Scientist: The target is an HTH cro/C1-type domain-containing protein from Silvanigrellaceae: MTKMNFNKNDYDKFQTLDELEKEIFSEDEINDIHARALKRAKARNEMTEAVSKALIQYMASHHLGFNQFKKQLHMSSATLAKILKGNSNLTLDTIAEISEATGLKISLHIG

The starting antibody Fv, numbered sequentially along each chain, is: VH: QVQLQESGPGLVKPSETLSLTCAVSGYSISDFLILGWIRQPPGKGLEWIGSIFFIEFISYNPSLKSRVTISVDTSKNQFSLKLSSVTAADTAVYYCAGADESSEAFGNWGQGTLVTVSS VL: QSVLTQPPSVSAAPGQKVTISCSGSSSDFDDLDISWYQQLPGTAPKLLIYDNNKRPSGIPDRFSGSKSGTSATLGITGLQTGDEADYYCGTSISPAIYVFGGGTKLEIK

Computed backbone of the complex, before any changes:
Amino acid sequence: MTKMNFNKNDYDKFQTLDELEKEIFSEDEINDIHARALKRAKARNEMTEAVSKALIQYMASHHLGFNQFKKQLHMSSATLAKILKGNSNLTLDTIAEISEATGLKISLHIG
Amino acid sequence: QVQLQESGPGLVKPSETLSLTCAVSGYSISDFLILGWIRQPPGKGLEWIGSIFFIEFISYNPSLKSRVTISVDTSKNQFSLKLSSVTAADTAVYYCAGADESSEAFGNWGQGTLVTVSS
Amino acid sequence: QSVLTQPPSVSAAPGQKVTISCSGSSSDFDDLDISWYQQLPGTAPKLLIYDNNKRPSGIPDRFSGSKSGTSATLGITGLQTGDEADYYCGTSISPAIYVFGGGTKLEIK
């Protein structure tokens, strides 16, 4: 829940996100917020990179170029490129579609 | 503006290693779908040497595979070619090129650099 | 192993039209997307056509591409003396493998 002071005259004073955070949170709270954000980004990137690597290996073992694989998955060039770069936050539906189209078994391990 | 530029020695002695670098400006090499090396002997056609897919997966022309190494330096936005044990048959214009995902074709080429293998 | 075969040369008069063929020996040719490159004398190749029939920005519509069966075709209409060049077809057959045809020299007579 953010403390909001919506006076139109206050919009004439430009604030960065960093300046606003310092108005609301202590330095220890800001450091904790940034550390948690970094940890979440790392965890997401590890998962998306694992999917990307598996798909590139699938393409290599099945002799598929980018356009051929794009057609097999019924995806746009932009969408598939983001997935293969490891930069896409995949939905479970997208993972299921990939699994169905390739026959790859994609599963989560929650330890 | 995306630009690719080859650099390296224009003269290489037989049995030595040919070494070239492609410097890329105006675009991150991490965003290219394919980064490739292509050569052309004088008066002959284009010969694909090897490529990198999303800076992660590398393949080489089977006829050259035992002598070729392609590498990437993302911090310098460059990629490189090494071809070992060269002979006169390796004399050619060497091109670097990049393909993006919109076309899956080499839309960006360097100007090319002639490498001559001679004693 | 995919091989792209092109005639070594074609010729035509200015103002005419010409086609340049690119044929595959692989049963998988129908699944491949063919690109075409123009190489003017002393210059690097330039992309003319991708995805069989699409033109990059700046390529005039007198250049066209098509693919049917085991053959792809580059068509050039309204031939100009500046079109005298070598023309290559190419395709990607794996995430990091690319193939060029042998090239076709276009002579304008």

Where do they meet?

Colleague: On target helices and the H63–G65 loop. Heavy-chain F53, F54 and F57 cover a hydrophobic patch including target I56, F66 and L84, while light-chain aspartates meet target N67, Q68 and K71. All structures and binding effects here are computed, not measured.

Scientist: Light-chain D31 makes a backbone hydrogen bond to target Q68, and light-chain S92 grazes target G65. Would D31G+S92A be preferred over the start?

Colleague: Yes, it is predicted to bind better and becomes the running best. Glycine keeps the bond, which needs no side chain, and alanine grazes target Q68. These contacts don't explain the gain.

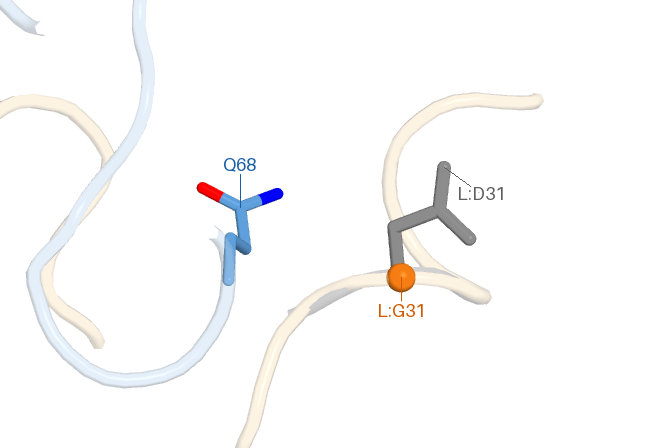
Light-chain D31G beside target Q68, with the old side chain gray, the new orange and target residues blue. Only one of the repeated predictions is pictured each time, with dashes for its possible hydrogen bonds; the discussion ignores those that don't recur across predictions.

Scientist: Heavy-chain E56 rests against target K53, and heavy-chain F57 against target I56 and A60. Should E56R+F57Y bind worse than the running best?

Colleague: No, about the same in the prediction, so it isn't kept. Arginine gains a salt bridge to target E49 and hydrogen bonds to S52 and the K85 backbone, perhaps offset by the cost of shedding water. Tyrosine preserves the packing.

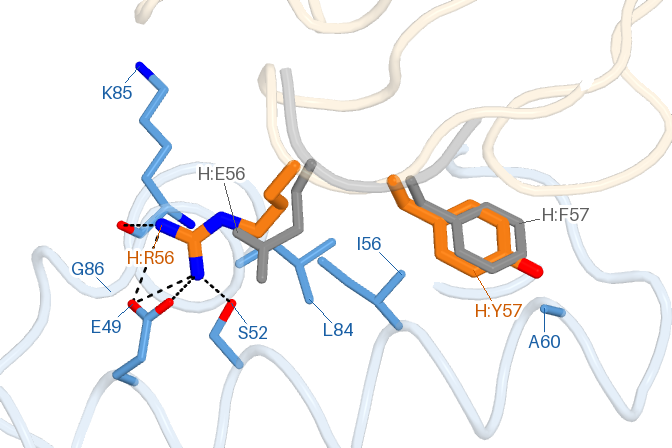
Heavy-chain E56R+F57Y with target E49, S52, I56, A60 and K85.

Scientist: Heavy-chain E101 contacts target F66, S77 and A81, heavy-chain S102 has no steady partner, and light-chain L32 brushes target Q68. Is the effect of heavy-chain E101V+S102D with light-chain L32K positive, negative or null?

Colleague: Positive for predicted affinity, making this the running best. Valine keeps the packing against target F66 and the backbone bond to S77, which aspartate grazes. Lysine hydrogen-bonds to target Q68 and the H63 backbone. A nonpolar group beside a ring and a donor near polar groups plausibly help, though no replacement is isolated.

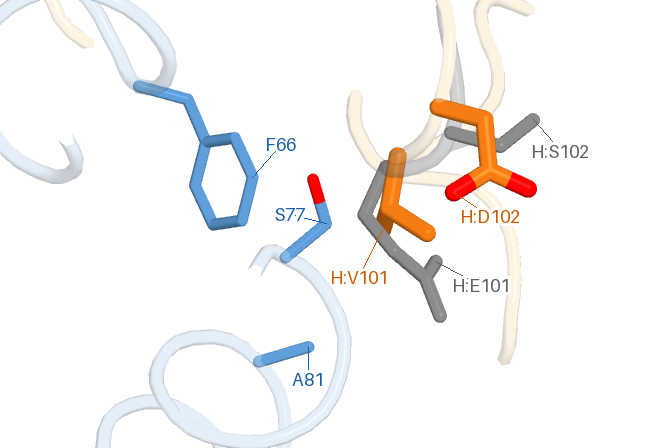
Heavy-chain E101V+S102D with target F66, S77 and A81.

Scientist: Heavy-chain I55 and E56 now lack steady contacts, and light-chain S94 skims the target loop. Would heavy-chain I55L+E56R with light-chain S94G be preferred?

Colleague: No, neither design is predicted to bind better, so the running best stays. Arginine reaches target E49 and S52, leucine has no steady partner, and glycine still skims the loop. Heavy-chain V101 loses its bond to target S77, possibly cancelling any gain.

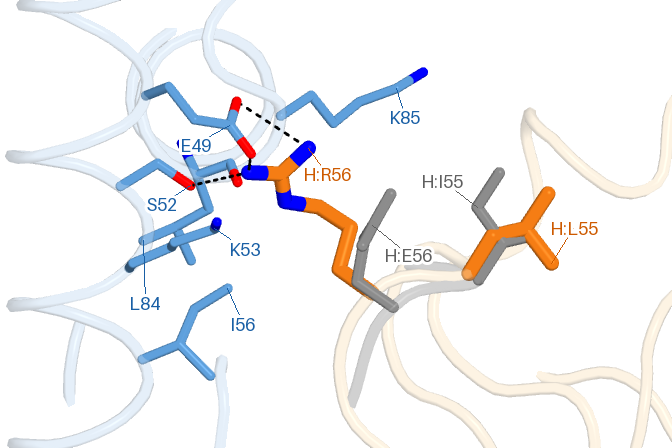
Heavy-chain I55L+E56R with target E49, S52, I56, L84 and K85.

Scientist: Heavy-chain F57 still lies against target I56 and A60. Should heavy-chain E56R+F57Y with light-chain S94G bind worse?

Colleague: No, modelled binding is about the same, and nothing carries forward. Arginine again pairs with target E49, and the bond to target S77 is lost. Tyrosine packs as phenylalanine does, suggesting either ring serves.

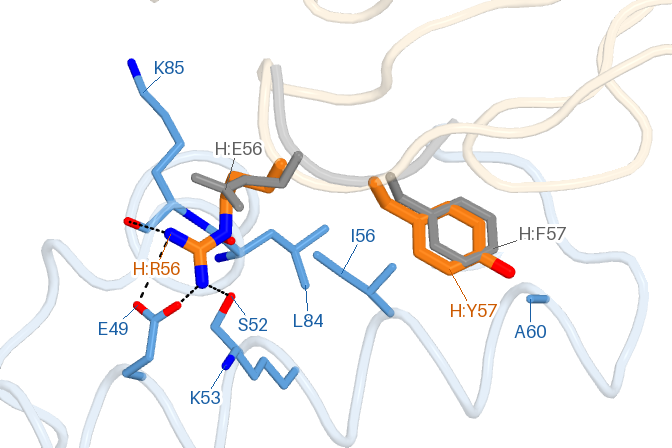
Heavy-chain E56R+F57Y with target E49, S52, I56, A60 and L84.

Scientist: Heavy-chain F54 sits against target F66, A81, L84 and K85, and light-chain D51 hydrogen-bonds to target N67. How does heavy-chain F54Y with light-chain D51S affect affinity?

Colleague: The predicted effect is negative, so the mutant is dropped. Tyrosine loses target F66, and serine only brushes target N67. The hydroxyl may suit the hydrophobic patch poorly, serine may be too short, or both.

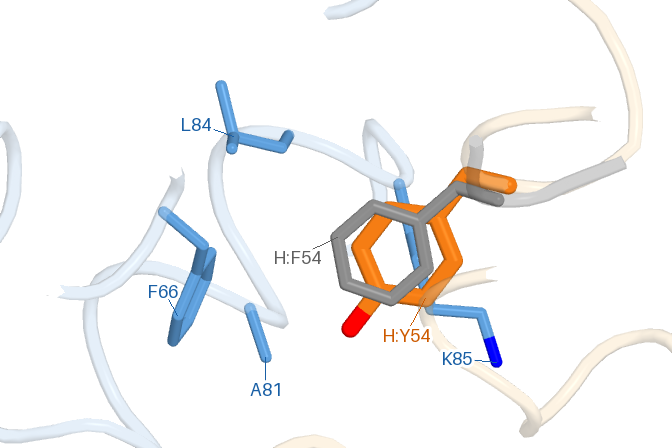
Heavy-chain F54Y with target F66, A81, L84 and K85.

Scientist: Heavy-chain F57 covers target I56 and A60, and heavy-chain V101 meets target F66 and S77. Light-chain D33 hydrogen-bonds to target N67 and salt-bridges to K71. Would heavy-chain F57V+V101G with light-chain D33Y be preferred?

Colleague: No, the running best is predicted to bind far better. The mutant has no reliable placement, so its contacts are unknown. Shrinking two hydrophobic side chains and removing a paired charge could each contribute.

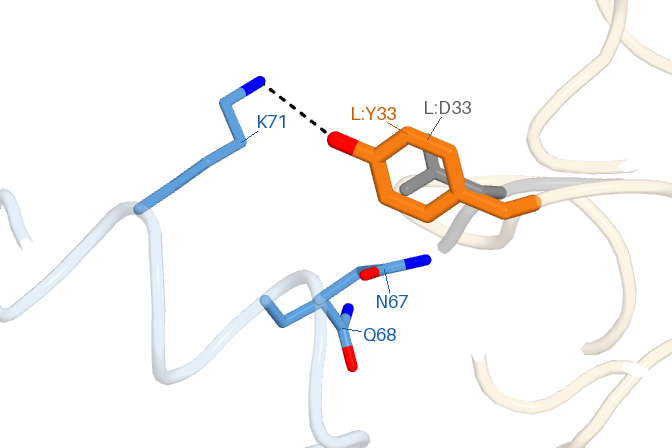
Light-chain D33Y with target N67, Q68 and K71.

Scientist: Light-chain A92 has no steady contact, whereas light-chain D51 holds target N67 and heavy-chain F57 meets the hydrophobic patch. Should heavy-chain F57K with light-chain D51S+A92S bind worse?

Colleague: Yes, it is predicted worse and set aside. Lysine still reaches target I56 and A60, but light-chain S51 and S92 merely graze target N67 and G65, respectively. Charge on a nonpolar surface or the lost bond to target N67 may be responsible.

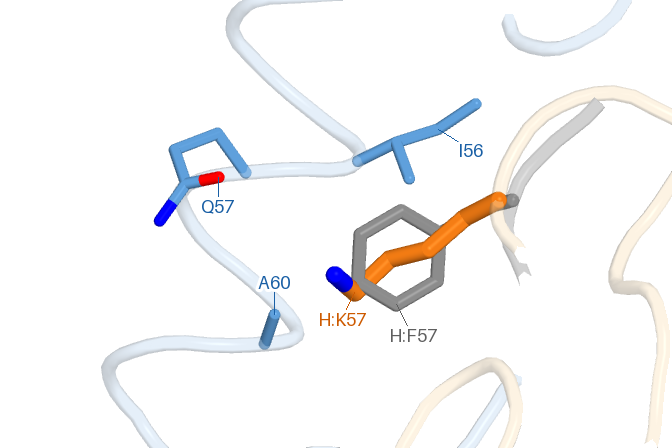
Heavy-chain F57K with target I56, Q57 and A60.

Scientist: Return to heavy-chain F54 on the patch and light-chain D51 at target N67. Is heavy-chain F54Y with light-chain D51Y positive, negative or null?

Colleague: Negative for computed affinity, so it isn't kept. Heavy-chain Y54 and F53 both lose target F66, and light-chain Y51 leans on target N67 without the hydrogen bond. Both F54Y mutants also remove that aspartate, so the causes can't be separated.

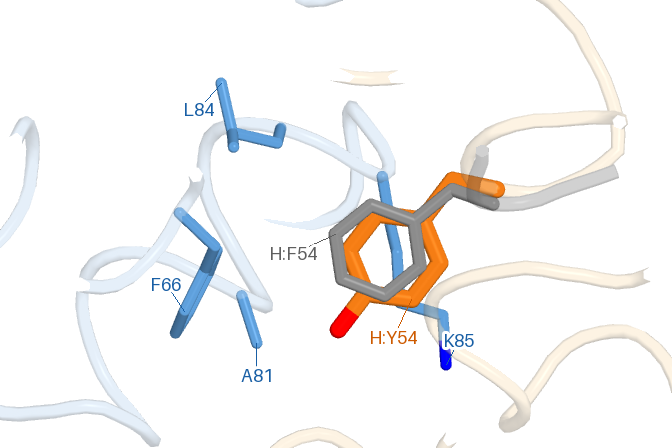
Heavy-chain F54Y beside target F66, A81, L84 and K85.

Scientist: Heavy-chain E104 lies against target F66 and N67 and hydrogen-bonds to their backbone, while light-chain I93 skims the target loop. Would heavy-chain E104L with light-chain I93H be preferred?

Colleague: No, predicted binding is far worse, with no dependable bound structure. Leucine's side chain cannot accept hydrogen bonds from backbone amides, a likely cause, though histidine may contribute.

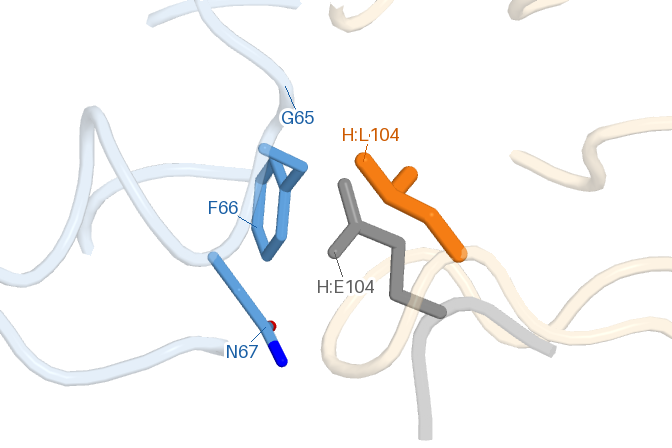
Heavy-chain E104L, overlaid on the earlier design's pose, with target G65, F66 and N67.

Scientist: In the present running best, heavy-chain E56 lacks a steady partner and F57 covers target I56 and A60. Should E56R+F57Y bind worse in this background?

Colleague: No, it is expected to bind about the same and isn't adopted. The salt bridge to target E49 forms and the ring packing persists, but binder backbone bonds to target S77 and Q68 disappear, perhaps an even trade.

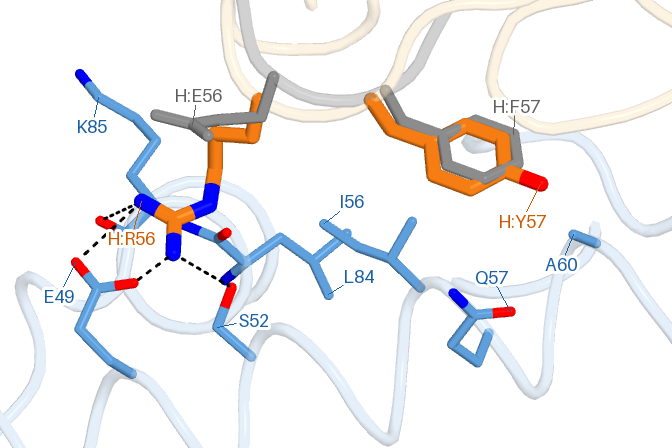
Heavy-chain E56R+F57Y with target E49, S52, I56, Q57 and A60.

Scientist: What is the effect of just heavy-chain E56R, at that unpartnered position, with light-chain S94G beside the target loop?

Colleague: Null for predicted affinity, so the running best stands. Arginine bonds to target E49, S52 and the L84 backbone, while the bond to target S77 goes. Extra contacts at this edge apparently bring no net benefit.

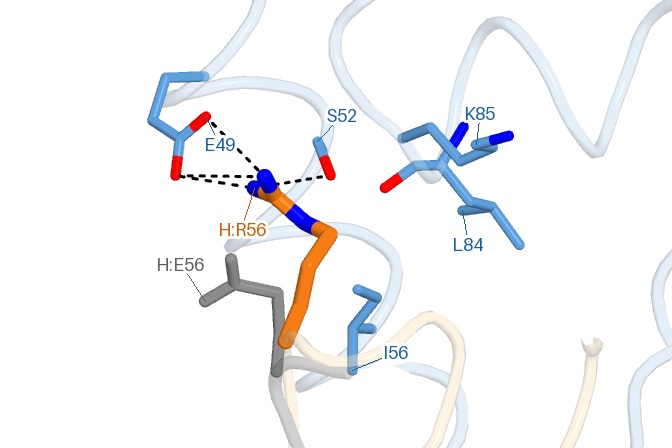
Heavy-chain E56R with target E49, S52, L84 and K85.

Scientist: Light-chain K32 hydrogen-bonds to target H63 and Q68, and light-chain P95 nestles against target M59 and A60. Would K32N+P95W be preferred?

Colleague: No, the running best is predicted to bind far better, and the mutant can't be placed with confidence. Asparagine may fall short of lysine's partners, and tryptophan may crowd proline's space or reshape its loop.

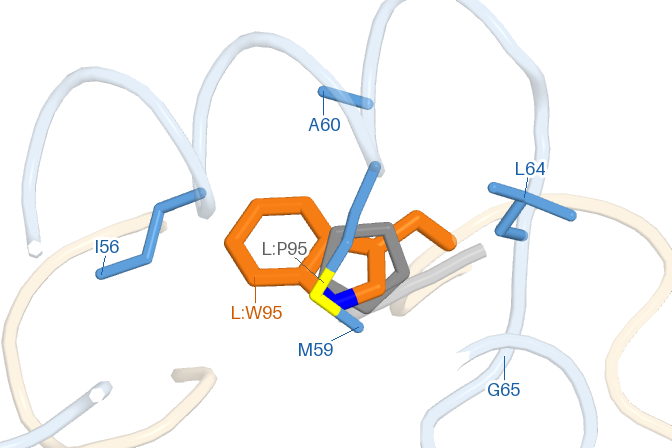
Light-chain P95W with target I56, M59, A60, L64 and G65.

Scientist: Heavy-chain S103 brushes target N67, heavy-chain E104 holds the target backbone, and light-chain A92 has no steady contact. Should heavy-chain S103A+E104R with light-chain A92I bind worse?

Colleague: Yes, far worse in the prediction, leaving no trustworthy contacts to read. Arginine offers donors where the target's amides need an acceptor. Both mutants lacking this glutamate fare very badly, suggesting an anchor, although each carries other replacements.

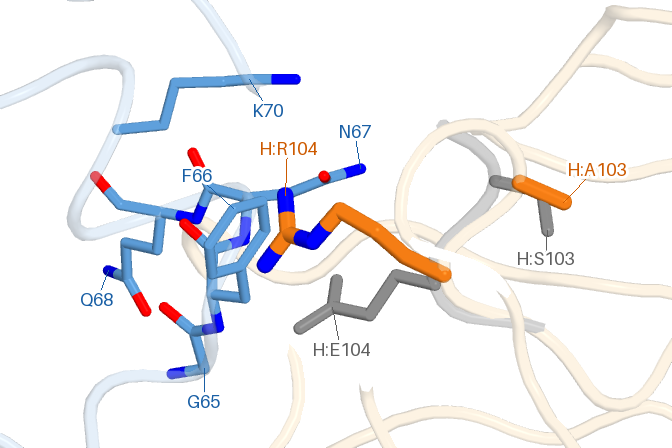
Heavy-chain S103A+E104R, overlaid on the earlier design's pose, with target G65, F66, N67, Q68 and K70.

Scientist: Heavy-chain S103 and light-chain S94 only graze target N67 and the target loop, respectively. Is heavy-chain S103E with light-chain S94G positive, negative or null?

Colleague: Null for modelled affinity, so neither is kept. Glutamate finds no steady partner and glycine still skims the loop, so both serines probably contribute little.

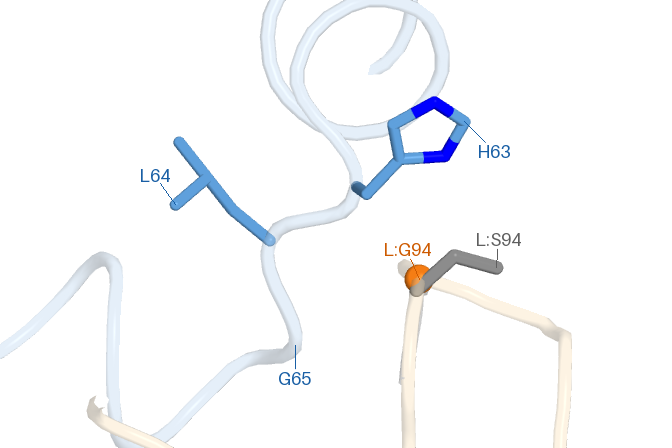
Light-chain S94G with target H63, L64 and G65.

Scientist: Light-chain D30 makes a backbone bond to target Q68, and light-chain S94 brushes the target loop. Would D30G+S94T be preferred?

Colleague: No, neither design is predicted to bind better. Light-chain G31 takes over the bond to target Q68, which may compensate, and threonine only grazes target A60 and the loop.

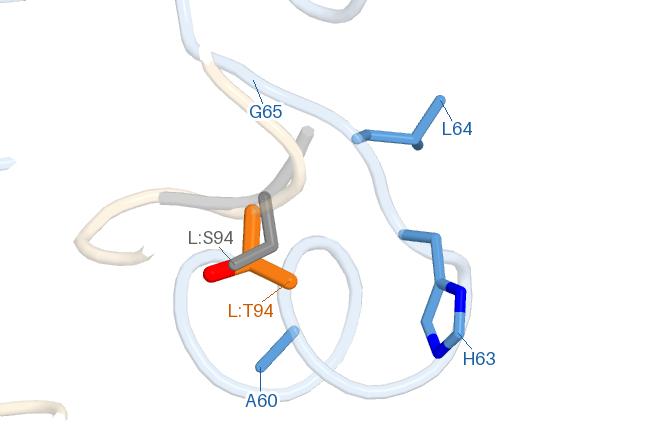
Light-chain S94T with target A60, H63, L64 and G65.

Scientist: Which design is best overall?

Colleague: The one with heavy-chain E101V+S102D and light-chain D31G+L32K+S92A. It has a confidently modelled interface and is predicted to bind far better than the start: VH: QVQLQESGPGLVKPSETLSLTCAVSGYSISDFLILGWIRQPPGKGLEWIGSIFFIEFISYNPSLKSRVTISVDTSKNQFSLKLSSVTAADTAVYYCAGADVDSEAFGNWGQGTLVTVSS VL: QSVLTQPPSVSAAPGQKVTISCSGSSSDFDGKDISWYQQLPGTAPKLLIYDNNKRPSGIPDRFSGSKSGTSATLGITGLQTGDEADYYCGTAISPAIYVFGGGTKLEIK

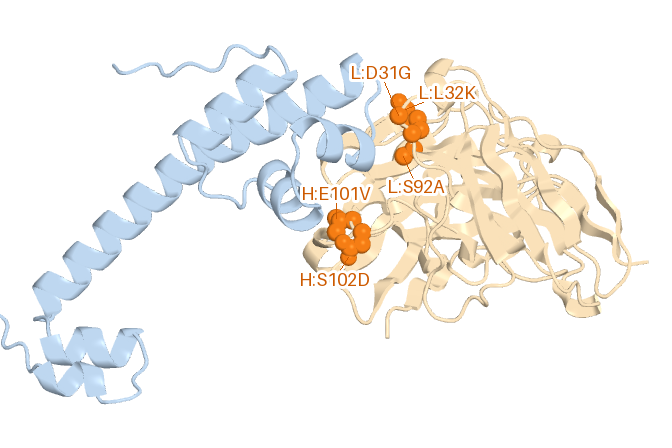
The whole final complex, target pale blue and binder pale orange, with side chains that differ from the start as orange spheres.

Scientist: What does this target want from a binder?

Colleague: The predictions favor hydrophobic cover for target I56, M59, A60, F66, A81 and L84: aromatic rings at heavy-chain 53, 54 and 57, supported by heavy-chain L33 and V101 and compact light-chain P95. Tyrosine appears tolerated at heavy-chain 57.

They also favor matched polar partners: heavy-chain E104 for the target F66–N67 backbone, light-chain D33 and D51 around target N67 and K71, light-chain K32 for target H63 and Q68, and heavy-chain D31 for target K85. Heavy-chain D31, L33 and F53 are never replaced, so their roles rest on contacts alone.

Arginine at heavy-chain 56 and small replacements at light-chain 94 offer no predicted gain. The predictions disfavor mutants that remove the acids around target N67, shrink or add charge to the hydrophobic cover, or put bulk at light-chain 95. Because these replacements come in combinations, each individual warning remains an inference.